Editing a minibinder against a Bacteroidota cell wall anchor protein

The target is a cell wall anchor protein from Bacteroidota, possibly a single domain of it.

Target sequence: MKELIAQHASELITGIIAVVIGWFGKSKMSKKVEDAELTKLVQGIYKDMISDTDRMIDQNTQEIAELKKKLQQKDQYWQNKYSILQRENRALKQRISELEKH

Starting binder, the first incumbent: MPFEFLKIVAERFAKARLSPEEQLILLKQLKALEKTEERTMEKVDEFFEKMGATGDAEELKKPFEEAFRAVREAMEKTLERSEKEQEEELF

The two are predicted to dock like this:
């Protein structure tokens, strides 16, 4: 689950960077900016995007796991309560049946 | 062939079958993508301002903006498909 989303997120980020690099091959830029400096900028952005995305995926995955645990705890609470009510229902039906023998 | 690569990755992602947990994570990531885009544009602006080429920032922002849009559309498409499948299972 988490691994699948992280893999796709990394590929999407790589795709974004690939589009930017491909755009440079078709676009003209001011001669004030050297190719080496621009490459460092794009590489820095790529590294930051990967790191931030990995962090956000971990945080979101943990939050979902906590919510799922809370839902499971509530479901178990209601399952227990339902079981108690079923037991009481059976006891009442038995009492009614005994009263009706006459 | 940078658009081709992004297109392939987006198509694979759009075809993924997502559990409800994965759908929620993807929805949260879709919102986080806006902040990532904002930070990226700020870094581009800071770079070109430092280099004295402020007008050239828009040239780099265009491909970033288009790439982010493509990714956003792929994420939205996957969520829309998954939501439709869940509705059909209920009724």
């Amino acid at each position: 689950m988490k691994e699948l989303i992280a893999q796709h997120a990394s590929e999407l980020i790589t795709g974004i960077i690939a589009v930017v690099i491909g755009w440079f091959g078709k676009s003209k830029m001011s001669k004030k900016v050297e190719d080496a400096e621009l490459t460092k900028l794009v590489q820095g952005i790529y590294k930051d995007m990967i790191s931030d995305t990995d962090r956000m995926i971990d945080q979101n995955t943990q939050e979902i796991a906590e919510l799922k645990k809370k839902l499971q705890q509530k479901d178990q609470y209601w399952q227990n309560k339902y079981s108690i009510l079923q037991r009481e229902n059976r006891a009442l039906k038995q009492r009614i049946s005994e009263l009706e023998k006459h | 062939m940078p658009f081709e690569f992004l297109k392939i990755v987006a198509e694979r992602f759009a075809k993924a079958r997502l559990s409800p947990e994965e759908q929620l994570i993807l929805l949260k990531q879709l919102k986080a993508l806006e902040k990532t885009e904002e930070r990226t544009m700020e870094k581009v602006d800071e770079f070109f301002e430092k280099m004295g080429a402020t007008g050239d920032a828009e040239e780099l922002k265009k491909p970033f903006e288009e790439a982010f849009r493509a990714v956003r559309e792929a994420m939205e498409k996957t969520l829309e498909r998954s939501e439709k499948e869940q509705e059909e299972e209920l009724f």

All structures and binding effects described here are predicted by computation, and none is measured in a laboratory.

1. Problem: Do L24Y and R39L, in the binder's second helix, undermine the incumbent? Solution: Yes, predicted binding is far worse. In the incumbent, Leu24 rests against target Ile64, and Arg39 forms a salt bridge with target Asp52. Tyrosine may be too bulky, and leucine cannot pair with an acid, but the mutant has no reliable pose in which to check either idea.

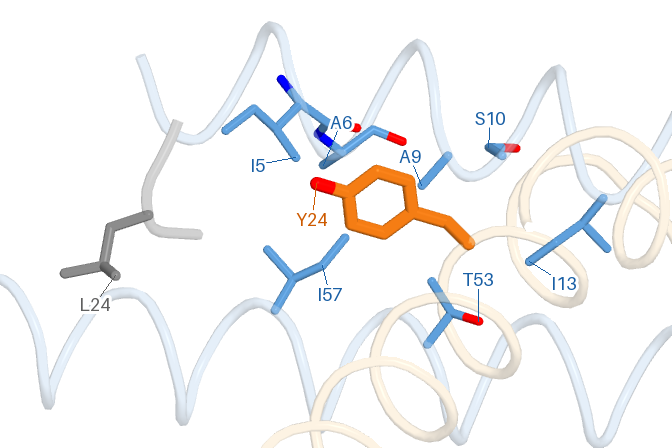
L24Y, laid onto the earlier pose near target Ile5, Ala9, Ile13 and Ile57, with the old side chain gray, the new one orange and target residues blue. Throughout, dashed lines are the polar contacts of just the one model drawn; a bond that most other predictions lack is treated as absent in the text.

2. Problem: Does binding survive E22R in the second helix and A53D in the following loop? Solution: No, it is predicted to weaken. Binder Glu22 lies against target Met1 and Ile5, and binder Ala53 against target Lys32. Aspartate might seem to suit that lysine, but the mutant's placement is uncertain, so contacts cannot explain the loss.

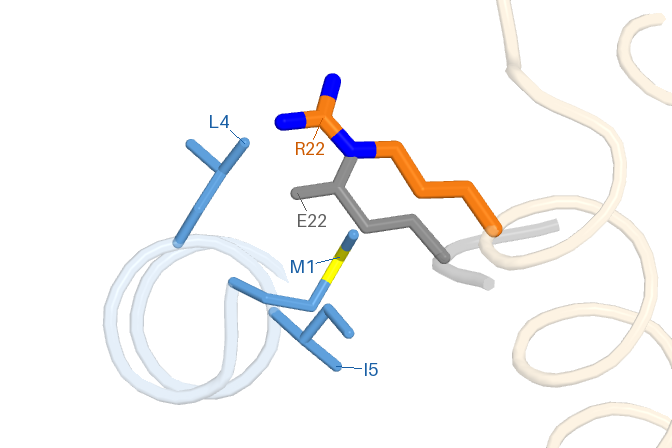
E22R with target Met1, Leu4 and Ile5.

3. Problem: Is the mutant with F13Q in the first helix and K28E in the second better, worse or the same? Solution: Far worse, by prediction. Binder Phe13 covers target His8 and Leu12, while binder Lys28 touches target Asn60 and pairs with Glu63. Losing an aromatic ring and putting acid beside acid could both hurt, though no dependable pose emerges.

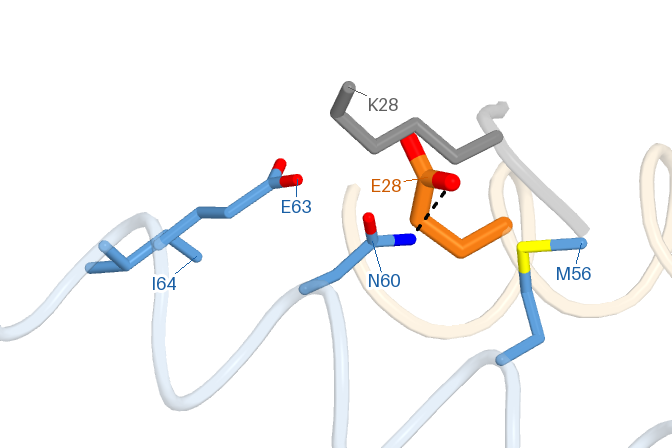
K28E with target Met56, Asn60, Glu63 and Ile64.

4. Problem: Are E21A and K28F likely to strengthen binding? Solution: No, they probably weaken it. Binder Glu21 touches target Ile64 and pairs with Lys68. Neither replacement is charged, so that salt bridge and the one from binder Lys28 become impossible. With the mutant's pose unresolved, their shares of the loss are unknown.

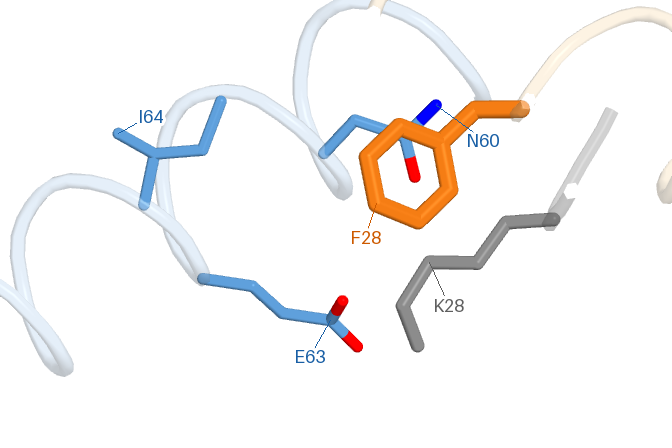
K28F with target Asn60, Glu63 and Ile64.

5. Problem: Do L24Q and F47H, both in the second helix, undermine the incumbent? Solution: Yes, the predicted loss is large. Binder Phe47 nestles among target Val33, Glu37, Leu38 and Leu41, and binder Leu24 meets Ile64. Both edits bring polar groups to largely greasy surfaces, a plausible reason why the mutant finds no convincing pose.

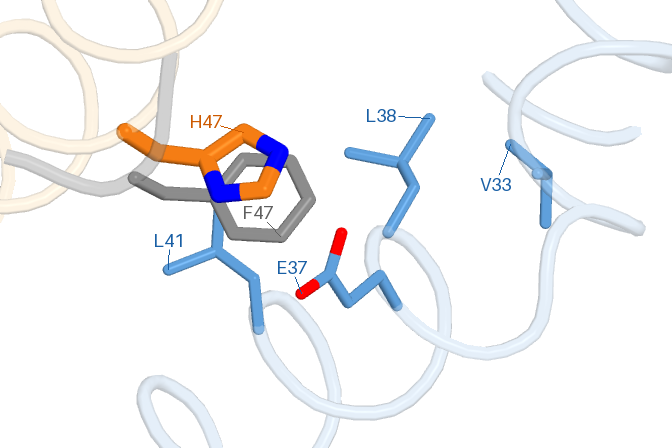
F47H with target Val33, Glu37, Leu38 and Leu41.

6. Problem: Does binding survive R12F and F13M in the first helix? Solution: No, it is expected to weaken. The binder gives up Arg12's salt bridge with target Glu11 and swaps the rigid ring over target His8 and Leu12 for a flexible chain. Either might matter, and the new contacts are too uncertain to read.

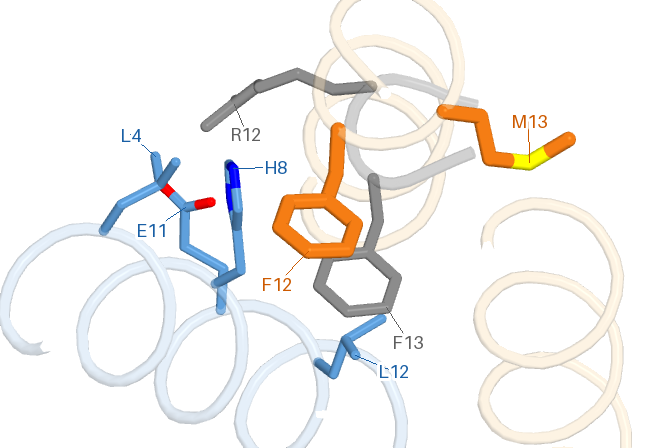
R12F and F13M, laid onto the earlier pose, with target Leu4, His8, Glu11 and Leu12.

7. Problem: How does the mutant with Q29A in the second helix and K62E in the third compare? Solution: It is predicted to be worse. Binder Gln29 touches target Ile57, whereas binder Lys62 has no lasting partner. Alanine may leave a gap, but without a trustworthy pose the charge reversal cannot be ruled out.

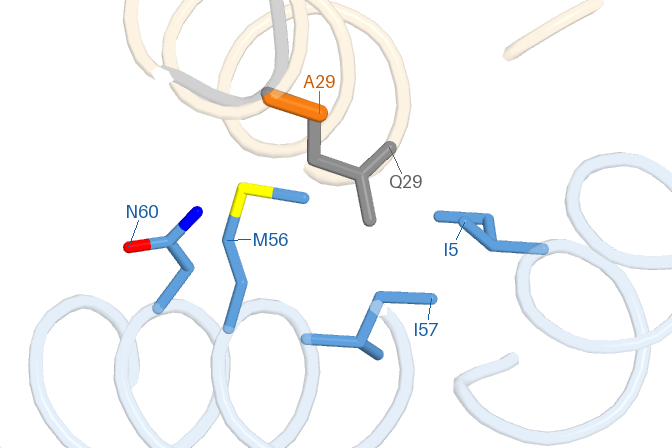
Q29A with target Ile5, Met56, Ile57 and Asn60.

8. Problem: Are L60M and P63V, in the third helix, likely to strengthen binding? Solution: Yes, likely. Binder Met60 keeps leucine's contact with target Phe24 and also reaches Leu41. Binder Val63 keeps proline's contacts with target Val20 and Trp23 and adds Val19. A few contacts elsewhere fade, but fuller hydrophobic coverage, and perhaps a steadier helix without proline, may outweigh them. Both edits enter the new incumbent.

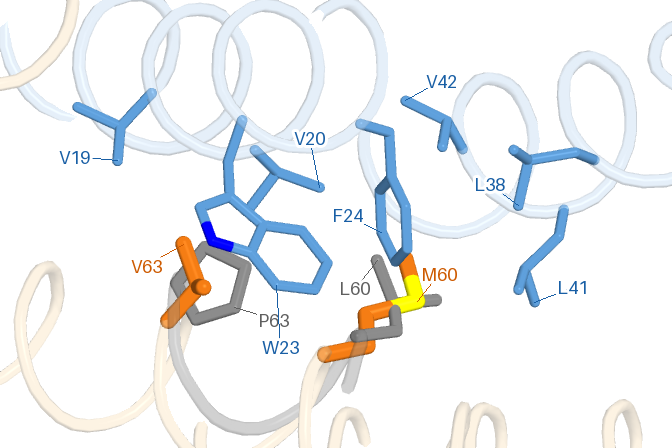
L60M and P63V with target Val19, Val20, Trp23, Phe24 and Leu41.

9. Problem: Do L24I and K28R undermine the incumbent? Solution: No, the mutant keeps pace in the prediction. Binder Ile24 only grazes target Ile64, while binder Arg28 retains the salt bridge with Glu63 and adds a hydrogen bond to Asn60. These conservative swaps preserve the local chemistry, and neither is carried forward.

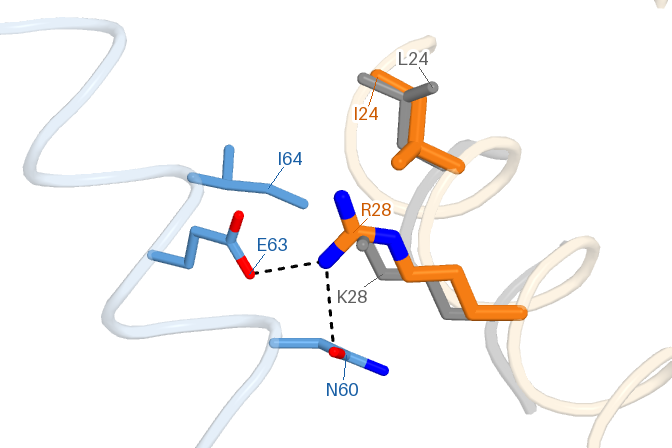
L24I and K28R with target Asn60, Glu63 and Ile64.

10. Problem: Does binding survive K43R and F48E in the second helix? Solution: No, modelled binding weakens. Binder Arg43 keeps lysine's contacts with target Ile45 and Asp48 and adds a hydrogen bond to the Gly44 backbone. However, binder Glu48 abandons phenylalanine's hold on target Met29 and Val33, and neighbouring Phe47 loses target Leu38. Thinning this hydrophobic cluster is the likelier cause.

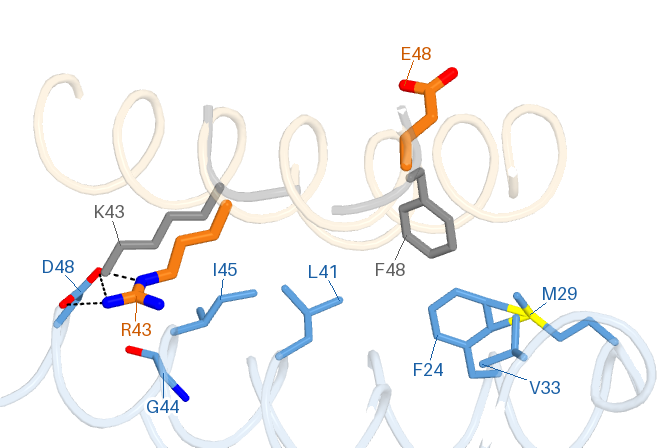
K43R and F48E with target Met29, Val33, Gly44, Ile45 and Asp48.

11. Problem: Is the E21D, K28L mutant better, worse or the same? Solution: About the same, as computed. Binder Asp21 still pairs with target Lys68 and trades Ile64 for Met1. Binder Leu28 loses the bridge to target Glu63 but touches Asn60 and Ile64, suggesting that this charge pair is replaceable. The incumbent stays.

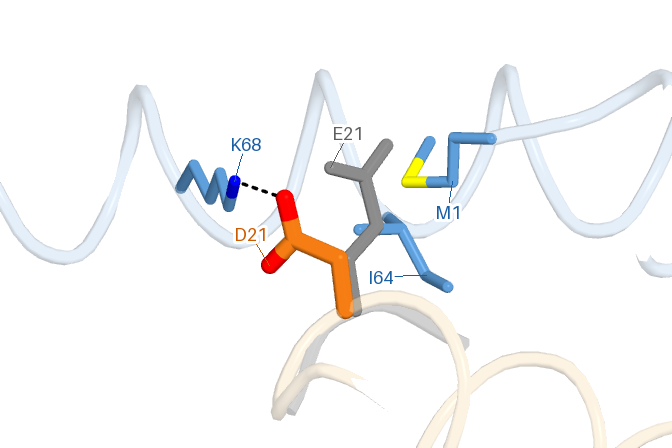
E21D with target Met1, Ile64 and Lys68.

12. Problem: Are T36Y in the second helix and E59V in the third likely to strengthen binding? Solution: No, they are probably neutral. Binder Thr36 only brushes target Met49, whereas Tyr36 lies against Met49 and Asp52 and hydrogen-bonds to Thr53. Binder Val59 touches target Trp23, as glutamate does. The added contacts bring no evident gain, and neither edit is kept.

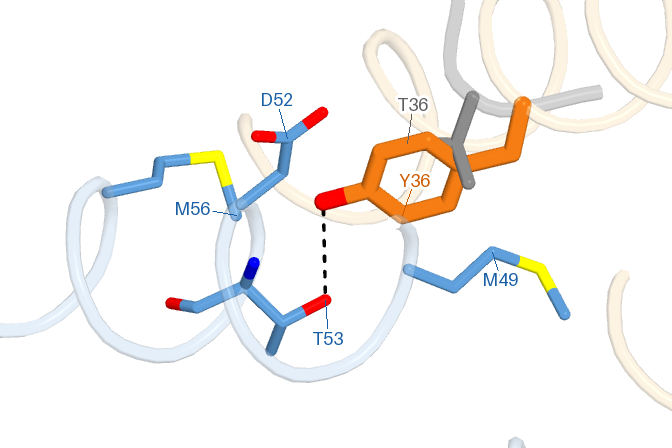
T36Y with target Met49, Asp52, Thr53 and Met56.

13. Problem: Do K28Y and A32G undermine the incumbent? Solution: No, predicted binding holds about level. Binder Tyr28 keeps target Asn60 without the Glu63 bridge, and binder Gly32 loses most of alanine's contact with target Met56. Meanwhile binder Ile25 gains target Ile5, and binder Met60 gains Leu38, perhaps compensating. The incumbent is unchanged.

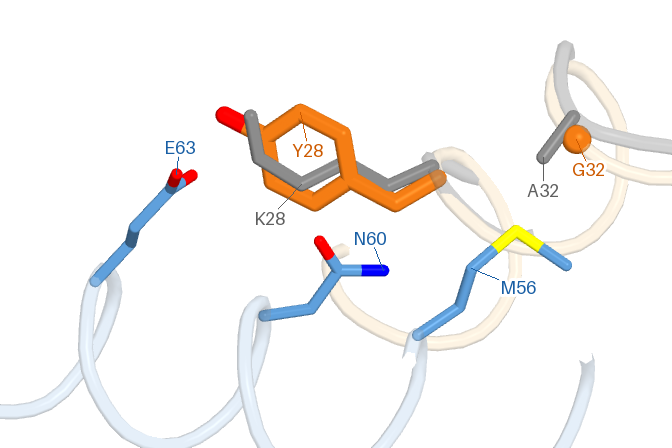
K28Y and A32G with target Met56, Asn60 and Glu63.

14. Problem: Does binding survive E21D and L33F in the second helix? Solution: Yes, and it is predicted to improve. Binder Asp21 leaves target Ile64 but keeps the Lys68 bridge. Binder Leu33 has no consistent partner, whereas the larger Phe33 reaches target Ile16. That hydrophobic contact is a plausible source of the gain, though L33F is never tried alone. Both edits are carried forward.

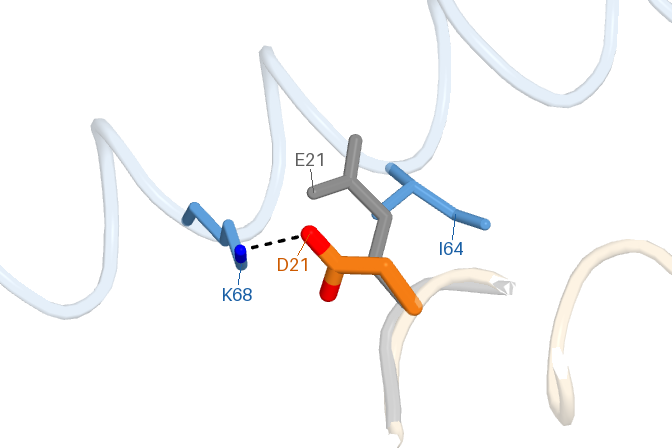
E21D with target Ile64 and Lys68.

15. Problem: Is the Q29L, T36Q mutant better, worse or the same? Solution: Better, by prediction. Binder Gln29 only skims the target, but Leu29 settles among target Ile5, Ala9, Met56 and Ile57, a nonpolar patch suited to leucine. Binder Gln36 keeps threonine's contact with target Met49 and adds hydrogen bonds to its backbone and to Thr53. Elsewhere, binder Phe13 gains target Ile5 and binder Phe33 gains Ile13. Binder Arg39 no longer crowds the like-charged target Arg55, while binder Lys28 loses its bridge. The edits share the credit and join the incumbent.

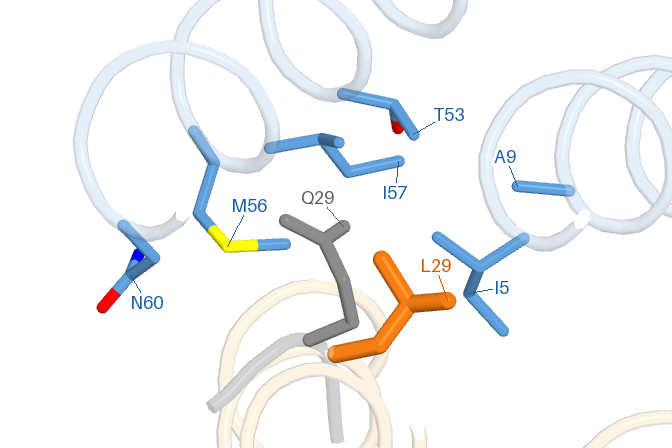
Q29L with target Ile5, Ala9, Met56 and Ile57.

16. Problem: Are R12N in the first helix and K35R in the second likely to strengthen binding? Solution: No, the effect is probably neutral. Binder Asn12 drops the salt bridge with target Glu11, and binder position 35 stays clear of the target with either residue. The bridge thus seems dispensable, which casts more suspicion on F13M in mutant 6. Neither edit is kept.

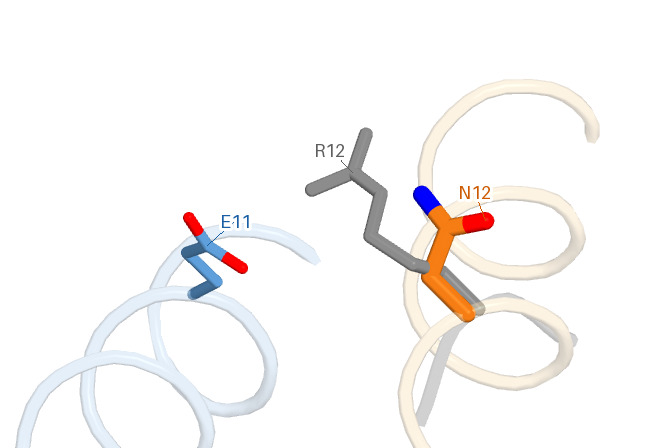
R12N with target Glu11.

The best design overall is mutant 15, which carries E21D, Q29L, L33F, T36Q, L60M and P63V. It has a confidently modelled interface and is predicted to bind far better than the start.

Final sequence: MPFEFLKIVAERFAKARLSPDEQLILLKLLKAFEKQEERTMEKVDEFFEKMGATGDAEEMKKVFEEAFRAVREAMEKTLERSEKEQEEELF

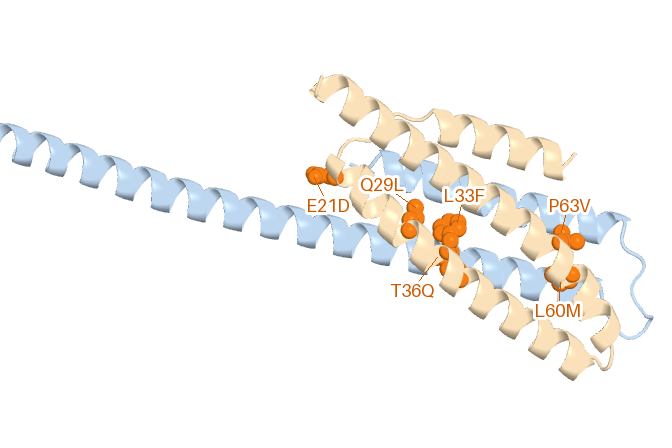
The whole final complex, with the target pale blue, the binder pale orange and side chains that differ from the start shown as orange spheres.

The predictions favor broad hydrophobic coverage of this target's helices, although paired edits leave individual contributions uncertain. On the binder, that means leucine at 29 against target Ile5, Ala9, Met56 and Ile57, phenylalanine at 33 near Ile13 and Ile16, methionine at 60 reaching Leu41, and valine at 63 against Val19, Val20 and Trp23. They also favor keeping aromatic rings at binder positions 13, 47 and 48 and an aliphatic side chain at 24. Binder Phe64, Ala67, Phe68 and Val71 surround target Ile16 but remain untested.

Among polar contacts, the predictions favor an acid at binder position 21 facing target Lys68, and glutamine at 36 bonding to Met49 and Thr53. The salt bridges from binder positions 12 and 28 appear optional. The changes to avoid, each seen only alongside another edit, are polar replacements at binder positions 13, 24, 47 and 48, tyrosine at 24, alanine at 21 or 29, and an acid at 28 beside target Glu63.